Target sequence, a class II aldolase/adducin family protein from the Terrabacteria group: MTTDLPLDVETALRAEMVLCGRLLYERGLVVAGDGNLSARLPDDTILITPAGLAKGMLTVDDLLVIDLDGRLVRGAPGRQPSSERYLHLFVYRHRPDIMACIHAHPPTAVGATLAGVSLAEPLLPEALIALGPIPTAPYALTGTTEMGAAIEPFVADHEAILLAYHGAVTYGTTLLQAFHRMEQIEHCARTLLAAHLFGGARPLPPERLAELQEVRRAFRAAGRI

Starting sequence, a 63-residue minibinder: MTSKEEILEEAQELFKDEGISDEEIEELLEEFYEEYNLPDDVDEDDKHKVEIYFLYYILMKYQ

The predicted pose of the binder on its target:
Amino acid sequence: MTTDLPLDVETALRAEMVLCGRLLYERGLVVAGDGNLSARLPDDTILITPAGLAKGMLTVDDLLVIDLDGRLVRGAPGRQPSSERYLHLFVYRHRPDIMACIHAHPPTAVGATLAGVSLAEPLLPEALIALGPIPTAPYALTGTTEMGAAIEPFVADHEAILLAYHGAVTYGTTLLQAFHRMEQIEHCARTLLAAHLFGGARPLPPERLAELQEVRRAFRAAGRI
Amino acid sequence: MTSKEEILEEAQELFKDEGISDEEIEELLEEFYEEYNLPDDVDEDDKHKVEIYFLYYILMKYQ
Repeated sequence: MTTDLPLDVETALRAEMVLCGRLLYERGLVVAGDGNLSARLPDDTILITPAGLAKGMLTVDDLLVIDLDGRLVRGAPGRQPSSERYLHLFVYRHRPDIMACIHAHPPTAVGATLAGVSLAEPLLPEALIALGPIPTAPYALTGTTEMGAAIEPFVADHEAILLAYHGAVTYGTTLLQAFHRMEQIEHCARTLLAAHLFGGARPLPPERLAELQEVRRAFRAAGRI
Repeated sequence: MTSKEEILEEAQELFKDEGISDEEIEELLEEFYEEYNLPDDVDEDDKHKVEIYFLYYILMKYQ
């Protein structure tokens, strides 16, 4: 194919990370300097957002490259990689199939964790198909190894995990997929909040839930989710 | 469906509540494809990158 677009993997990933950071910010999923995004590079280093910069205002040159031990490999002098990079590295070490990871603060979903409201119930068909049950990892002190320990029970079987009192982590084969999973978490939480305002949610009959689980299994096998 | 048509549908869905009409997104897609000399069908290995660059192009126009 002949085109004027730069098609090397790192250049495209940098554009995708800036795009996803902007979308997270515009959709109210991050504020100020919170949140962090990362992706695997072909040489098994990790492209990651810097600490302290607004994720909606990043440029491609603001991004940093770290190794799997969290050490800076390349990037502009004076920038530090995300203080939460070890959460991302935990995911990559436990899921070799994952190529991208996003941590953000979806406000309605975090509000559910503050209230002890679970998003693991199979109440919304589109969320069940897209995400499956959304587990909540127990509170962990940010910037410590506790965050990896908290998600360890879920990391093998889930790609969308709430972090109690804190935020959420999503991951996938692309940054855009991880972003969509993050917005689906928040949308599910907003929908459940609405159901609670109407007096509570009622689950579908078990046979209909079984049908949805079959649809999800088929879509995952086909690479559609 | 061509990869161009798939990219158009994804972009229209992503931006559906952003004050950009489906028609405006289609016009931007034609401008983008012409500007970067893109065929209507790209191979599977390049499709995601082309999609990302188009979504980025939209964002830069409406900054």

The site combined the target's N-terminal loop, around M1 to L7, with a neighbouring helical surface that included A12, A15, E16, L19, R22, E26 and R27, flanked by T174 and L176. Binder helix 3 lay along this surface, while helix 2 and the loop after it met the target's N-terminus. All structures and binding outcomes here were computed predictions, and none was measured experimentally.

## Design 1: E18I/H48F/Y53W

In the binder's first loop, E18 formed a salt bridge with target R27. On helix 3, H48 hydrogen-bonded to target E16, and Y53 to the backbone of target P6 and A12. Replacing all three diminished predicted binding.

I18 rested against target E26 with no salt bridge, F48 lacked the bond to E16, and W53 kept its hydrogen bond only to P6. The lost polar contacts may have mattered, but no mutation could be singled out. The starting sequence remained the working design.

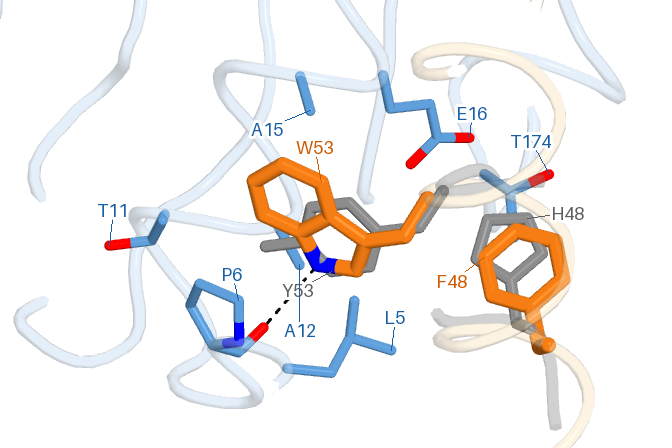
Y53W and H48F near target P6, A12, E16 and T174, with old side chains gray, new ones orange and target residues blue. Here and below, any dashes link polar atoms that lie close in one sampled model; only those that persist from model to model count as bonds in the text.

## Design 2: D46W/Y53W/Y56M

Binder loop residue D46 touched target M1. On helix 3, Y53 lay against target L5, P6, A12 and A15, and Y56 against A15 and V18. Together, the mutations badly hurt predicted binding.

The binder could not be placed reliably, so there were no new contacts to interpret.

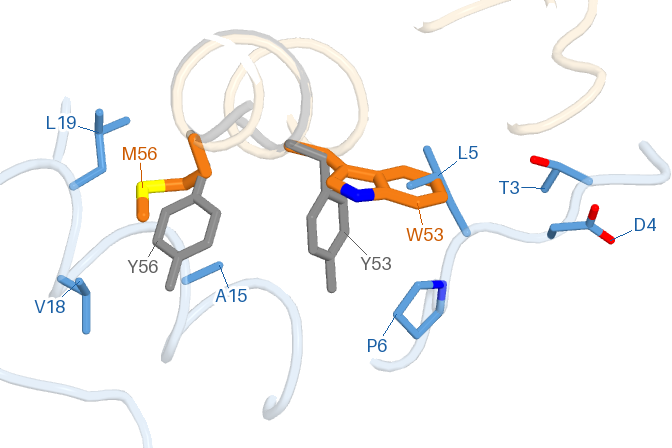
Y53W and Y56M laid onto the earlier design's pose, near target L5, P6, A15 and V18.

## Design 3: Y36F

Y36, on binder helix 2, contacted target D4 and L5 and used its backbone to hydrogen-bond with T3 and D4. With Y36F, the binder was predicted to rank far below the working design.

F36 kept these contacts despite lacking the hydroxyl. Binder H48 lost its packing against target E16, but the contacts did not readily explain so large a drop.

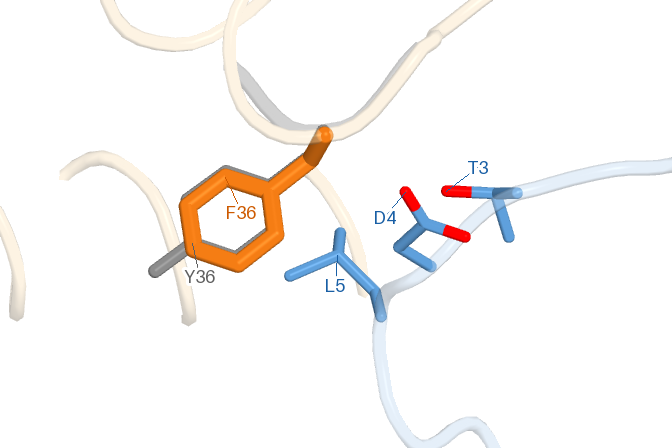
Y36F beside target T3, D4 and L5.

## Design 4: H48N

Binder H48 sat against target E16 and T174, hydrogen-bonding to the former. The H48N variant was expected to bind less tightly than the working design.

N48 made no lasting contact with the target. Asparagine can form hydrogen bonds, but was probably too short to do so here.

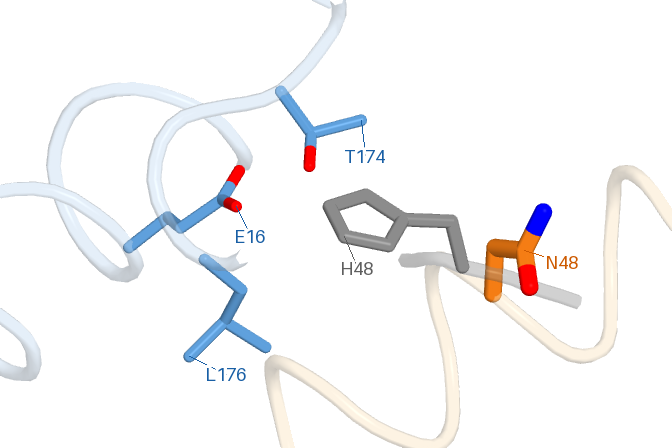
H48N near target E16, T174 and L176.

## Design 5: Y53I

The ring of binder Y53 spanned the target's loop, at L5 and P6, and its helix, at A12 and A15. Modelled binding was greatly diminished by Y53I.

No dependable binding pose emerged. A shorter, branched side chain may have been unable to bridge the two surfaces as the flat ring did.

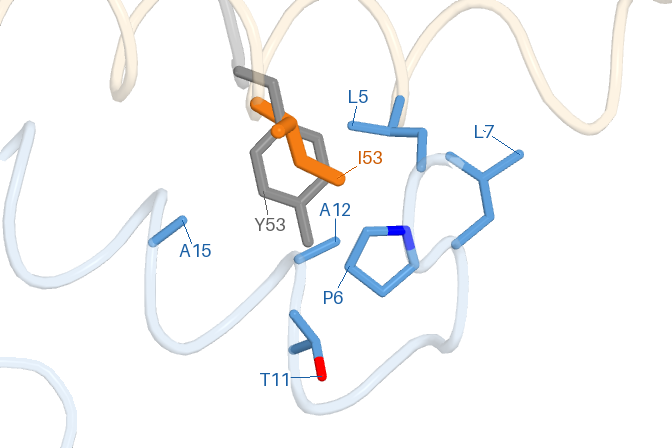
Y53I with target L5, P6, A12 and A15.

## Design 6: H48Y

This mutation replaced the binder histidine that faced target E16 and T174 but hydrogen-bonded only to E16. It helped predicted binding.

Y48 hydrogen-bonded to both residues and kept the packing, probably because its longer ring carried a hydroxyl within reach of each. Binder Y53 also gained contact with target T11, while binder I52 lost target L176. H48Y entered the working design.

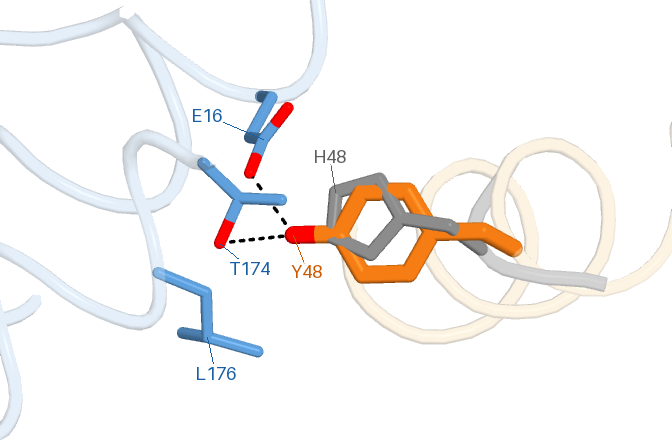
H48Y near target E16, T174 and L176.

## Design 7: L14Y/Y48R/Y53F

L14, on binder helix 1, touched target L23 and hydrogen-bonded through its backbone to R27. Binder Y48 bonded to target E16 and T174, and binder Y53 to the target backbone at P6 and A12. With all three changed, the binder ranked far below the working design in the prediction.

Its placement was too uncertain to show a cause. Arginine might have paired with target E16, but that possibility did not rescue the combination.

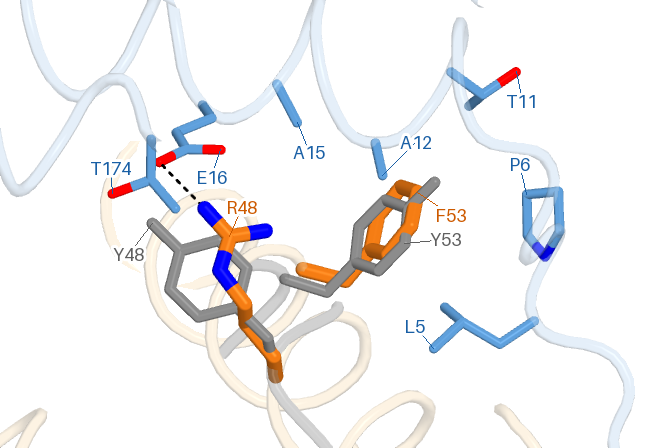
Y53F and Y48R with target P6, A12, E16 and T174.

## Design 8: K49P/Y53F/Q63R

On binder helix 3, K49 hydrogen-bonded to the target backbone at L7, as Y53 did at P6 and A12. The binder's terminal Q63 touched target R22 and bonded to E26. The variant was expected to bind about as well as the working design.

P49 only grazed target L7 and A12, and R63 only grazed R22. F53 lost the hydrogen bonds but kept all the packing, and binder D46 gained contact with target L7. This suggested that the ring at 53 mattered more than its hydroxyl, although Y53F was never tested alone. The mutations were not kept.

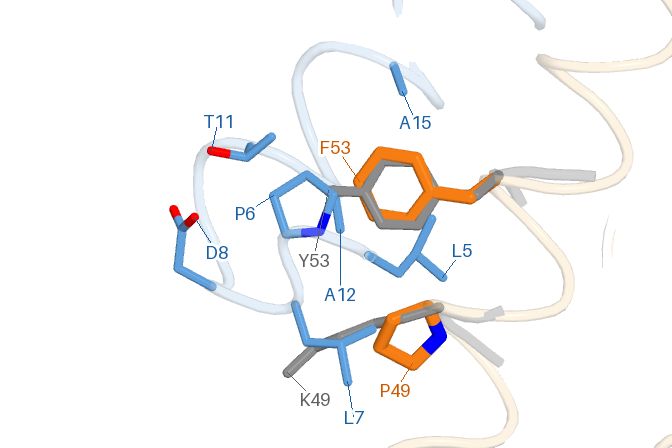
Y53F and K49P beside target L5, P6, L7 and A12.

## Design 9: L14K/F32W/Q63N

Binder L14 contacted target L23 and R27, F32 on helix 2 met target L5, and Q63 met target R22 and E26. Predicted binding fell sharply with these mutations.

K14 switched to target L176 and a hydrogen bond with H180, W32 stayed on L5, and N63 bonded to R22. Losing the nonpolar contact with L23 or crowding L5 could each have contributed.

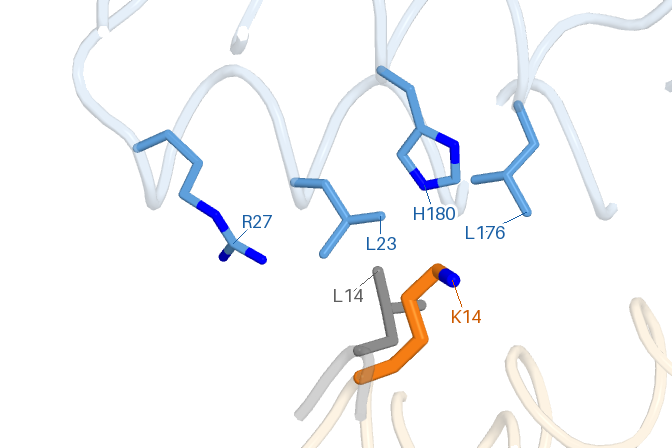
L14K among target L23, R27, L176 and H180.

## Design 10: Y36L

Binder Y36 still lay against target D4 and L5, with backbone hydrogen bonds to T3 and D4. Leucine here hurt modelled binding severely.

L36 held on to target T3 and L5 but lost D4 entirely, and binder K49 lost target V9 and A12. Taken with Y36F, this suggested that the position needed the whole tyrosine, although the hydroxyl's role remained unclear.

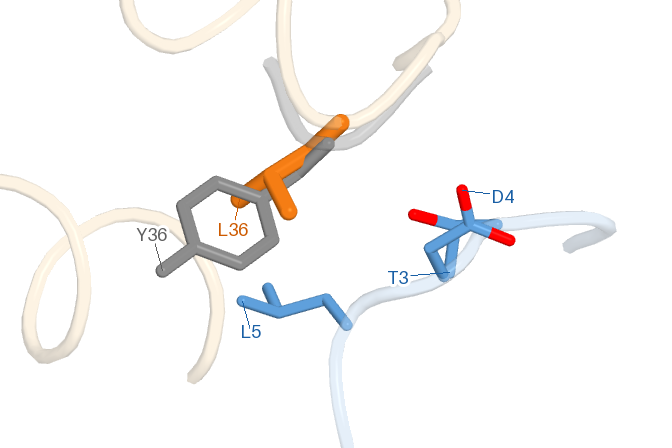
Y36L beside target T3, D4 and L5.

## Design 11: L59W

L59, late in binder helix 3, rested on target L19 and R22. With L59W, the computed ranking fell far below that of the working design.

W59 touched target V18 and R22. Binder Y53 lost target T11 and A15, and binder D46 lost target M1, so the bulky indole may have disturbed the seating of the helix.

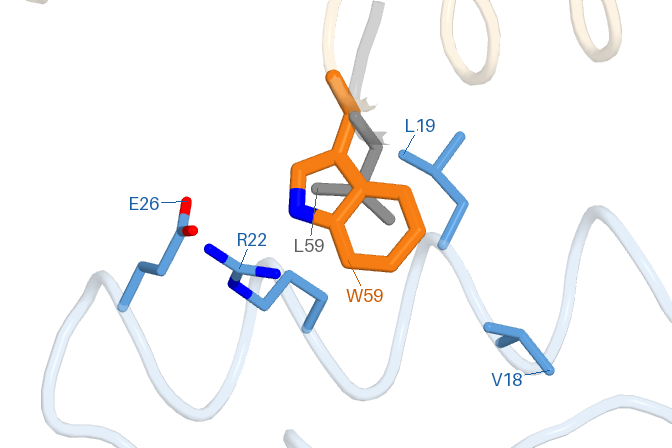
L59W near target V18, L19, R22 and E26.

## Design 12: D46I

D46, in the binder loop leading into helix 3, touched only target M1. The D46I variant was expected to bind more tightly than the working design.

I46 settled against target L7 instead, and binder V50 gained contact with target L5. A nonpolar side chain probably suited these leucines better than a carboxylate, which is costly to remove from water. D46I was carried forward alongside H48Y.

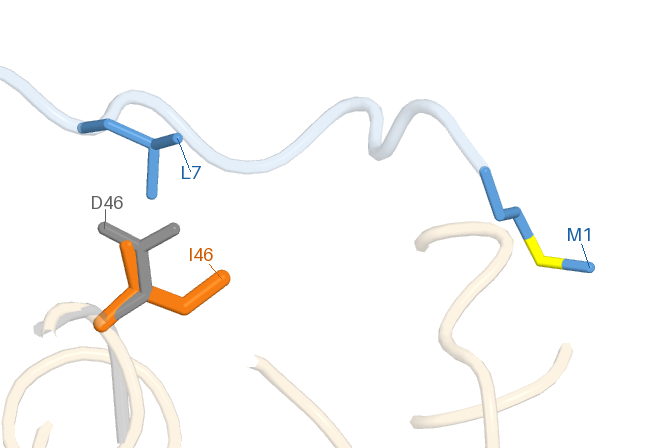
D46I with target M1 and L7.

## Design 13: L59R

In the updated working design, binder L59 leaned on target R22. Predicted binding was much diminished by L59R.

R59 touched target L19 and formed a salt bridge with E26, while binder I46 lost target L7. The bridge may not have repaid that loss or the cost of a positive charge near target R22.

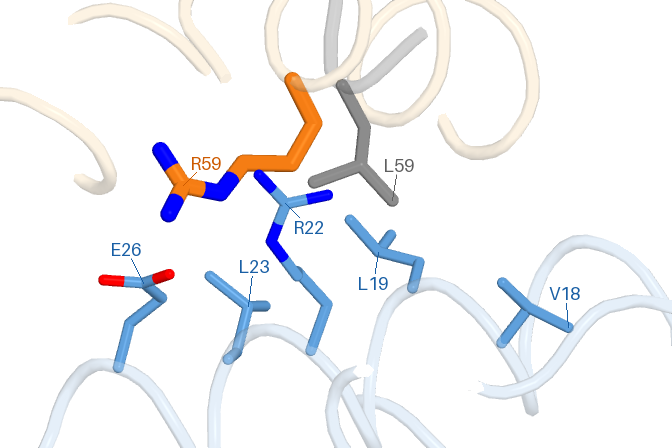
L59R near target L19, R22 and E26.

## Design 14: Y48H

Binder Y48 hydrogen-bonded to target E16 and T174. Restoring the original histidine hurt predicted binding.

H48 kept the packing and the bond to E16, but not the bond to T174. This supported the inference that reaching T174 gave tyrosine its advantage, and Y48 stayed.

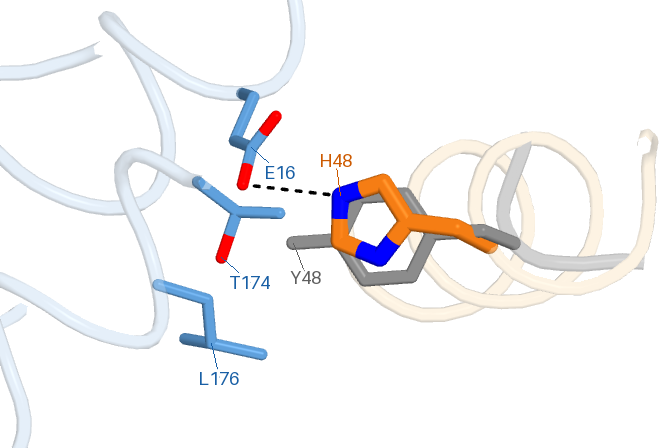
Y48H near target E16, T174 and L176.

## Design 15: E18M/Y33F/E51K

Binder E18 paired with target R27 but also sat near the like-charged E26. Y33, on binder helix 2, had no consistent target contact, and E51 on helix 3 only brushed target L176. With these mutations, the binder was predicted to rank above the working design.

M18 lay against target L23 and E26, while F33 and K51 remained as peripheral as their predecessors. Binder K49 lost target V9. Trading charge repulsion for packing at 18 was a plausible cause, though it was not isolated. All three mutations were kept.

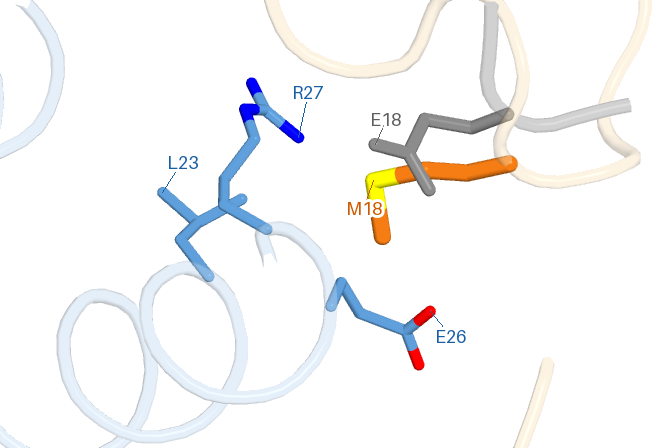
E18M beside target L23, E26 and R27.

## The final design

The best design carried E18M/Y33F/D46I/H48Y/E51K. It ranked far above the start in predicted binding, with a confidently modelled interface.

Final sequence: MTSKEEILEEAQELFKDMGISDEEIEELLEEFFEEYNLPDDVDEDIKYKVKIYFLYYILMKYQ

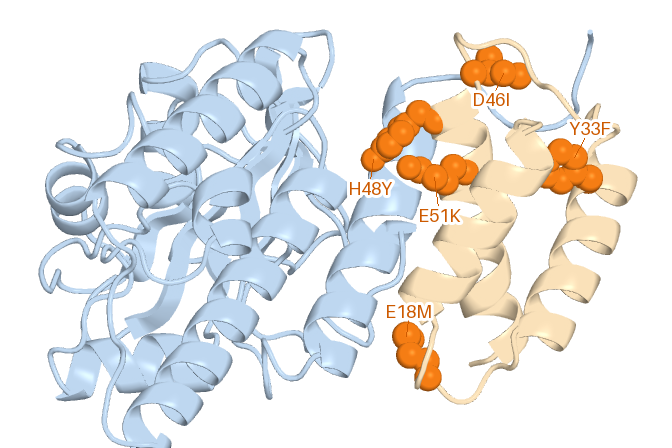
The final complex, with the target pale blue, the binder pale orange and side chains that differ from the start as orange spheres.

## What this target wants

Along the target's N-terminal loop, the predictions favored nonpolar cover for L5 and L7, supplied by binder F32, Y36, L38, I46 and V50. At 36, neither phenylalanine nor leucine could stand in for tyrosine.

On binder helix 3, they favored tyrosine at 48, reaching target E16 and T174, and an aromatic ring at 53 between the target's loop and helix. Phenylalanine at 53 was tolerated in one combination, whereas tryptophan appeared only in poorer designs. Binder I52, L55, Y56 and L59 continued the packing along the target helix, and methionine at 18, beside target L23 and E26, belonged to a favored combination.

The predictions disfavored shorter polar residues at 48, isoleucine at 53, and tryptophan or arginine in place of leucine at 59, even when arginine added a salt bridge.